# Designing a minibinder against a MerR family regulator

The target is a DNA-binding transcriptional regulator of the MerR family, from Micrococcales.

Target sequence: MAGLGGGFSAGEHDGGTAAGADGGAARWAGGRNELGLYAISVAAELVGTGQQNLRLYERKGLLTPERTDGGTRRYSEANLVTLRRIGVLLDEGLNLAGVKLVLELEAANRGLAEDNRGLTEDNRELRADNRGLRKDLKRARGSSQPD

Starting binder sequence: SEAEEFVDILINEYQNPDGTPLPENAAALKDDEQEFTKQELEDLIEATKDGLEGDSPEDEAKKIIYEVLQEELEYVENNPELLEEREAEEELLQ

Nothing here has been tested at the bench: all structures and effects on binding are computed predictions.

## Helix 3 and the C-terminal tail

What does L44Y, in the binder's helix 3, do to the starting design?

The variant ranks far lower. Leu44 only grazes the target's Gln52, and with tyrosine there the binder cannot be placed reliably on the target. The larger ring may not fit the space that leucine fills, though so faint a contact leaves the cause open.

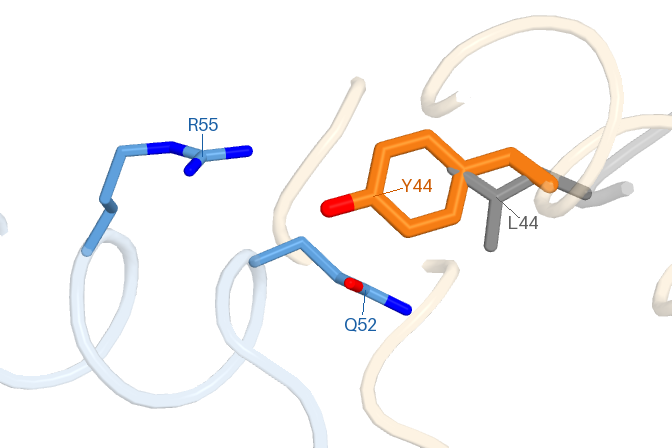
L44Y is overlaid on the starting pose near the target's Gln52 and Arg55, with the old side chain gray, the new one orange and target residues blue. Each close-up shows one of several predicted models, with close polar atoms joined by dashes; only those that persist from model to model count as bonds in the text.

How does E40L, in the same helix, compare?

It ranks far lower than the start. The binder's Glu40 forms a salt bridge with the target's Arg55, while the leucine variant yields no dependable complex. Leucine cannot pair with arginine's positive charge, which suggests that the bridge helps hold the binder in position.

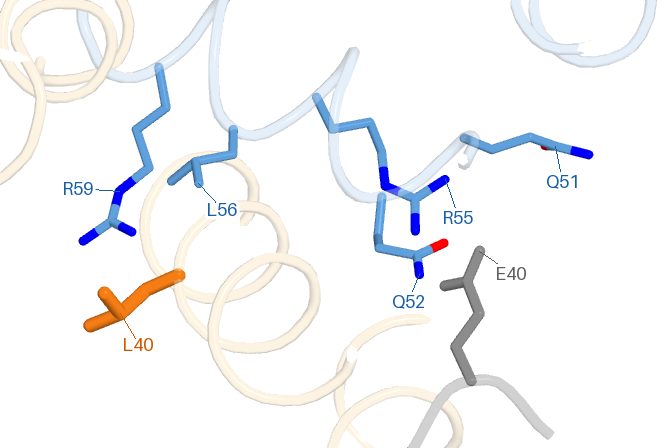
E40L is laid onto the starting pose among the target's Gln51, Gln52, Arg55, Leu56 and Arg59.

What happens with Q94E at the binder's C-terminus?

The ranking is about the same, and the start remains the current lead. Gln94 brushes the target's Arg74, and glutamate makes no lasting contact. An acid could in principle pair with that arginine, but the chain end may be too mobile to benefit.

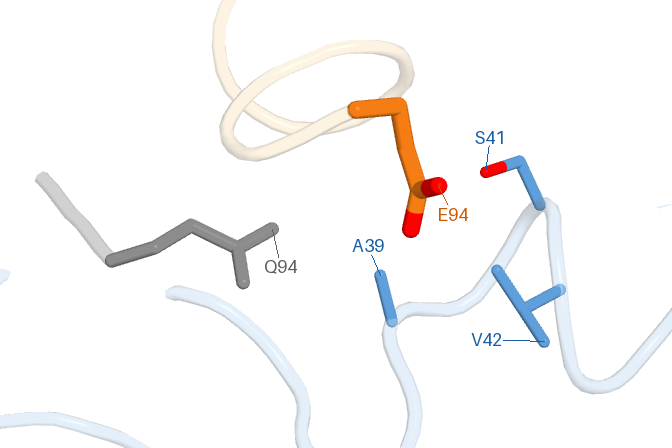
Q94E appears near the target's Ala39, Ser41 and Val42, with the old binder overlaid on the new pose.

Back in helix 3, where does E40Q place the design?

Far lower than the start. The salt bridge from the binder's Glu40 to the target's Arg55 is no longer possible, and no trustworthy pose emerges. Glutamine has nearly the shape of glutamate and can still form hydrogen bonds, so the missing charge is the likely cause.

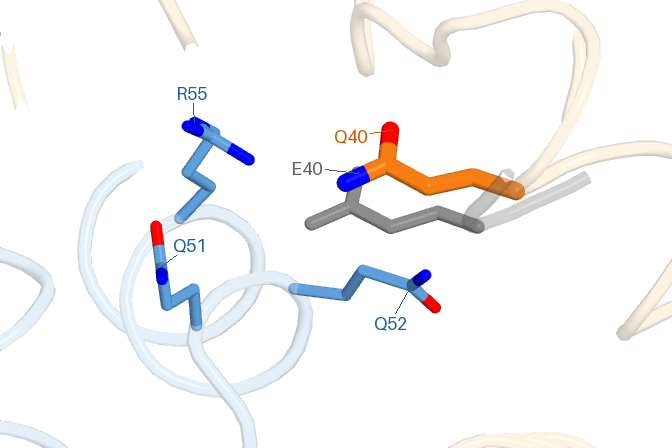
E40Q is shown with the target's Gln51, Gln52 and Arg55.

## Helices 2 and 3 and the target's arginines

What is the effect of E35D in the binder's helix 2?

This mutation ranks far lower. Glu35 forms a salt bridge with Arg73 on a target strand, but with aspartate the binder's placement becomes uncertain. Aspartate keeps the charge and is one carbon shorter, so reach probably matters, and its weaker preference for helices may contribute.

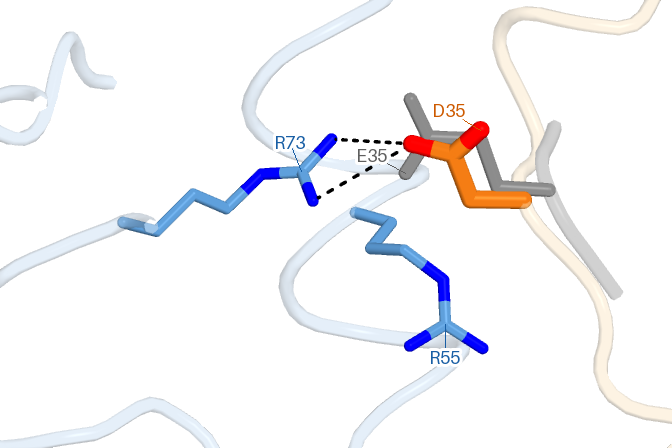
E35D sits beside the target's Arg55 and Arg73.

How does D32V, a turn earlier in that helix, fare?

It ranks higher and becomes the current lead. Asp32 has no consistent contact with the target, whereas Val32 lightly meets the target's Arg59. A small nonpolar group may suit the hydrocarbon stretch of arginine, but this contact is too slight to explain the gain with confidence.

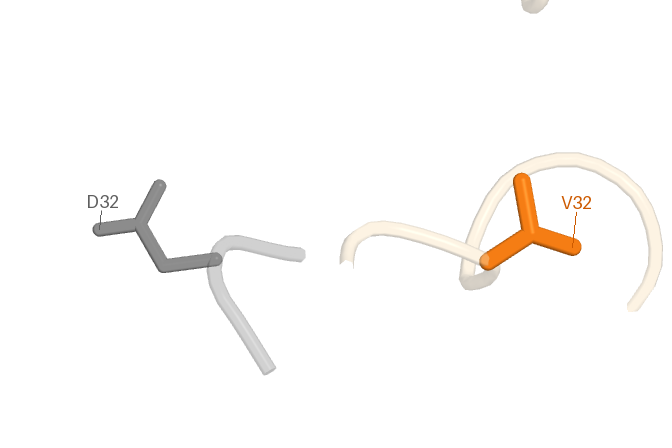
D32V is shown with the old binder laid onto the new pose and no target residue close enough to draw.

With Val32 in place, what does E40Q do?

It ranks far lower than the current lead. This time there is a pose to inspect: the binder's Gln40 merely skims the target's Gln52 and Arg55, where glutamate forms a salt bridge to Arg55. Together with the earlier rounds, this points to a need for negative charge at binder position 40.

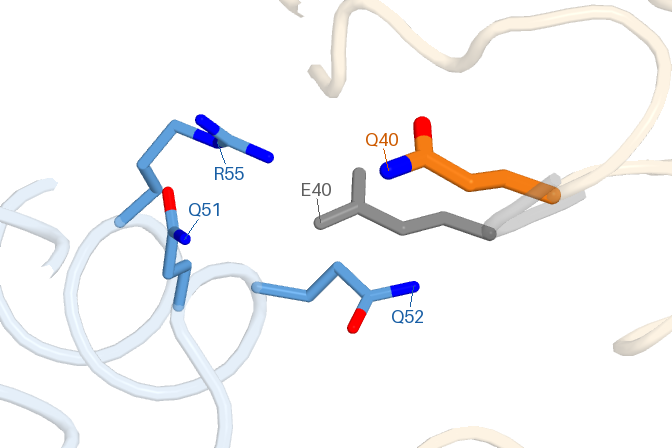
E40Q, made in the Val32 design, is drawn with the target's Gln51, Gln52 and Arg55.

## Helix 5

What comes of E90A in the binder's helix 5?

The design ranks higher, so the current lead now carries D32V/E90A. Glu90 has no stable partner on the target, while Ala90 forms a backbone hydrogen bond to the target's Gln51. Next door, the binder's Glu89 now rests against the target's Ile40 and Thr72 and hydrogen-bonds to the backbone of Arg73. Alanine is small and favors helices, so it may let this whole segment settle against the target.

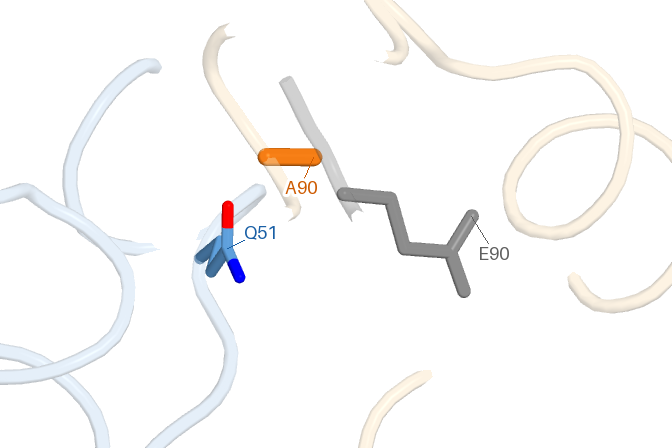
E90A is shown next to the target's Gln51.

## Helix 1 and the target's nonpolar patch

How does the design respond to I9F in helix 1?

It ranks far lower. The binder's Ile9 nestles against the target's Tyr57, Leu90 and Leu96. Phenylalanine reaches these and Leu56 too, but the binder shifts. Its Glu5 loses hydrogen bonds to the target's Thr49 and Asn53, even as its Asp31 gains a salt bridge to the target's Lys60. The ring seems too bulky to fit without displacing the helix.

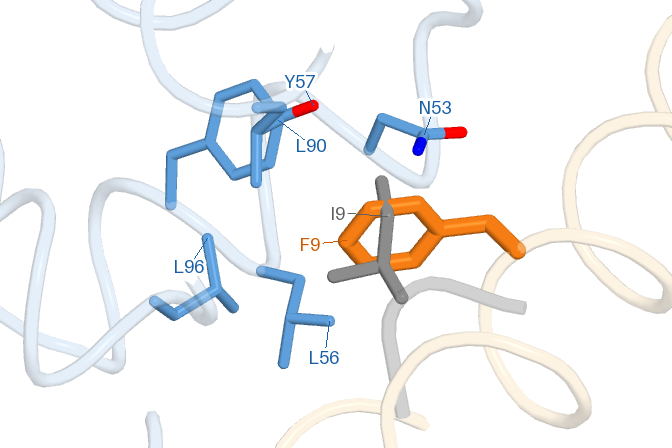
I9F is surrounded by the target's Asn53, Leu56, Tyr57, Leu90 and Leu96.

And F6S, on the same face of helix 1?

This variant also ranks far lower. The binder's Phe6 lies against the target's Gln52, Asn53 and Leu56, while serine hydrogen-bonds to Gln52 and Asn53 and leaves Leu56. The pose moves, and the binder's Leu10 also parts from Leu56. The new hydrogen bonds apparently cannot replace the broad surface of an aromatic ring.

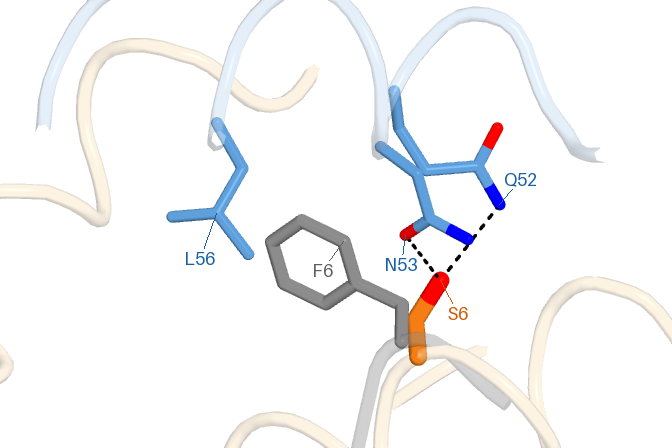
F6S is drawn with the target's Gln52, Asn53 and Leu56.

## Along helices 2 and 3

What does Q34E in the binder's helix 2 bring?

A far lower ranking. In the current lead, Gln34 leans on the target's Arg55 and Leu56 and hydrogen-bonds to the Leu56 backbone. Glu34 holds no regular contact with the target. Glutamine's amide can donate a hydrogen bond to a backbone carbonyl and a carboxylate cannot, which may explain why an acid fares poorly even near arginine.

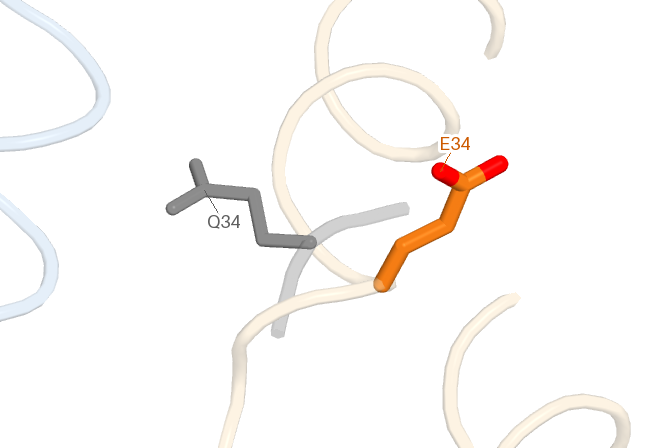
Q34E appears with the old binder overlaid on the new pose and no target residue within drawing range.

Where does N25L, earlier in helix 2, land?

It ranks higher, making D32V/E90A/N25L the current lead. Neither asparagine nor leucine keeps contact with the target here. Elsewhere, the binder's Glu13 gains a salt bridge to the target's Lys60, and its Glu2 exchanges a backbone hydrogen bond to the target's Gln52 for packing against Thr49. Leucine favors helices more than asparagine does and may steady the binder's fold, but the contacts give no direct explanation.

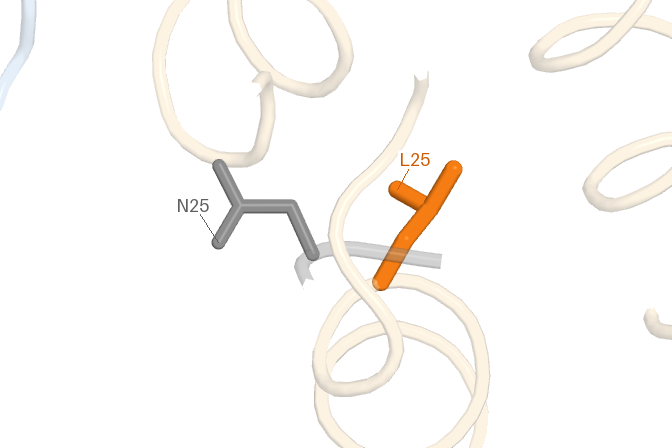
N25L is shown with the old binder laid onto the new pose, without any target residue near enough to draw.

What about L44Q in helix 3?

The mutation ranks far lower. Glutamine, like leucine, only grazes the target's Gln52. However, the binder's Glu35 loses a salt bridge to the target's Arg59, and its Glu89 comes away from the target's Ile40 and Thr72. Since tyrosine also fares badly here, Leu44 may support the binder's own packing in a way that depends on both its size and its nonpolar character.

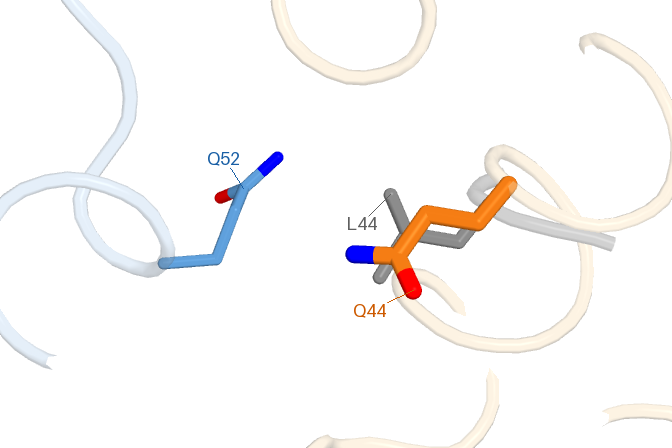
L44Q is shown beside the target's Gln52.

## Contacts from helices 1, 2 and 5

How does F6L compare with the current lead?

It ranks far lower. The binder's Leu6 meets the same target residues as Phe6, namely Gln52, Asn53 and Leu56, yet neighboring Glu5 loses its hydrogen bonds to the target's Thr49 and Asn53. Taken with the serine round, this suggests that the ring's size and flat shape help seat helix 1, and that being nonpolar is not enough.

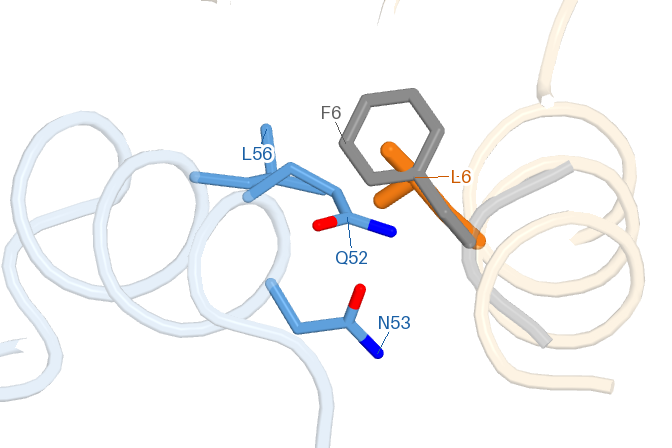
F6L faces the target's Gln52, Asn53 and Leu56.

What follows from D31Q in helix 2?

The ranking is essentially unchanged, and the current lead keeps Asp31. That aspartate lies against the target's Arg59, forming a salt bridge and a backbone hydrogen bond with it. Glutamine retains only the packing, and the binder's Glu35 also loses its bridge to Arg59. Charge pairing with this particular arginine therefore appears dispensable.

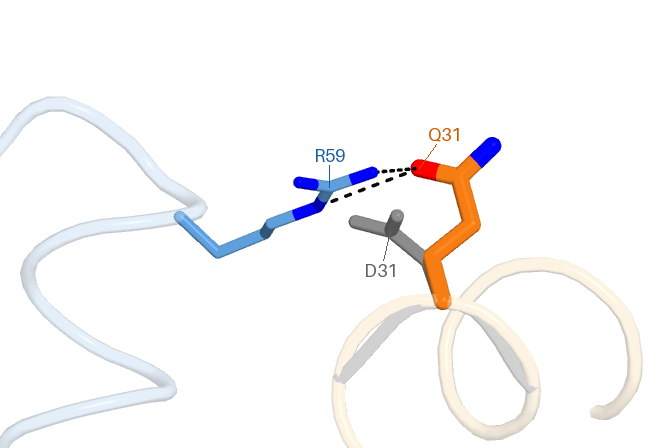
D31Q is drawn with the target's Arg59.

How does E89F in helix 5 turn out?

The design ranks far lower, and the mutation is set aside. The binder's Glu89 rests on the target's Ile40 and Thr72, forms a salt bridge with Arg73 and hydrogen-bonds to its backbone. Phenylalanine just brushes Thr72. The binder's Ala90 and Leu92 also lose their backbone hydrogen bonds to the target's Gln51 and Ser41, so the glutamate probably anchors this end of the chain.

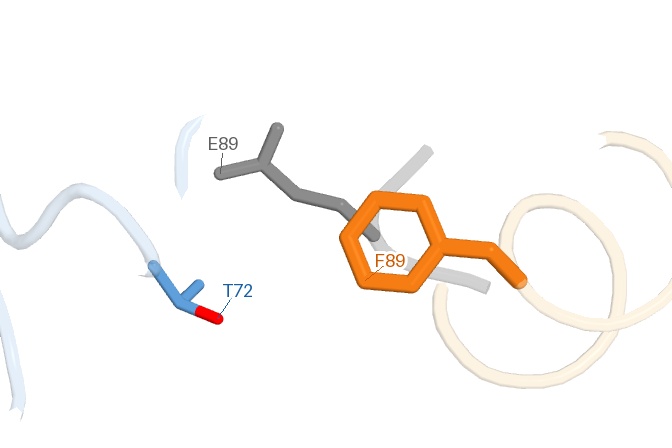
E89F appears near the target's Thr72, with the old binder overlaid on the new pose.

## The whole interface

Which design ranks highest overall?

It is N25L/D32V/E90A, which ranks far higher than the start and has a confidently predicted interface. Each of its mutations replaces a polar residue that lacks a sustained contact with the target.

Final binder sequence: SEAEEFVDILINEYQNPDGTPLPELAAALKDVEQEFTKQELEDLIEATKDGLEGDSPEDEAKKIIYEVLQEELEYVENNPELLEEREAEAELLQ

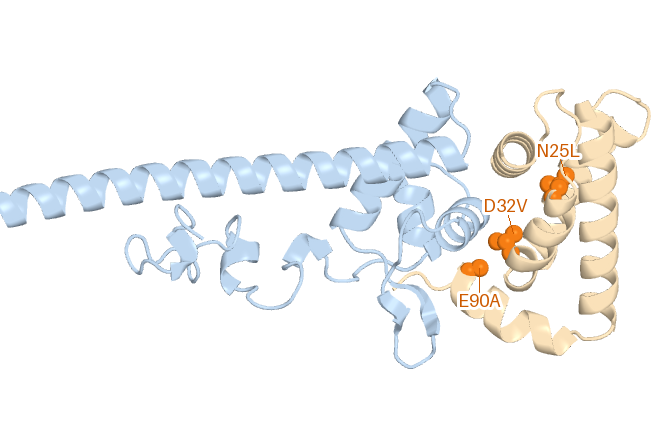
The final complex shows the target in pale blue and the binder in pale orange, with the side chains changed by N25L/D32V/E90A as orange spheres.

What does this target want from a binder?

On the binder's helix 1, the predictions favor closely fitted nonpolar side chains: aromatic Phe6 against the target's Gln52, Asn53 and Leu56, and branched Ile9 against its Leu90 and Leu96. Polar contacts flank them, with the binder's Glu5 reaching the target's Thr49 and Asn53, and its Glu13 reaching the target's Lys60 and the backbone of Leu96 and Ala97.

They also favor specific glutamates: the binder's Glu40 for the target's Arg55, and its Glu35 and Glu89 for the target's Arg73. Around these, the preferred binder residues are a neutral amide at 34, leucine at 25 and 44, valine at 32 and a small alanine at 90. Binder positions 31 and 94 tolerate the polar swaps tried.

For predicted binding, the changes to avoid in the binder are removing the charge at 40, shortening the acid at 35, adding an acid at 34, giving up the ring at 6, putting phenylalanine at 9 or 89, and replacing Leu44 with tyrosine or glutamine.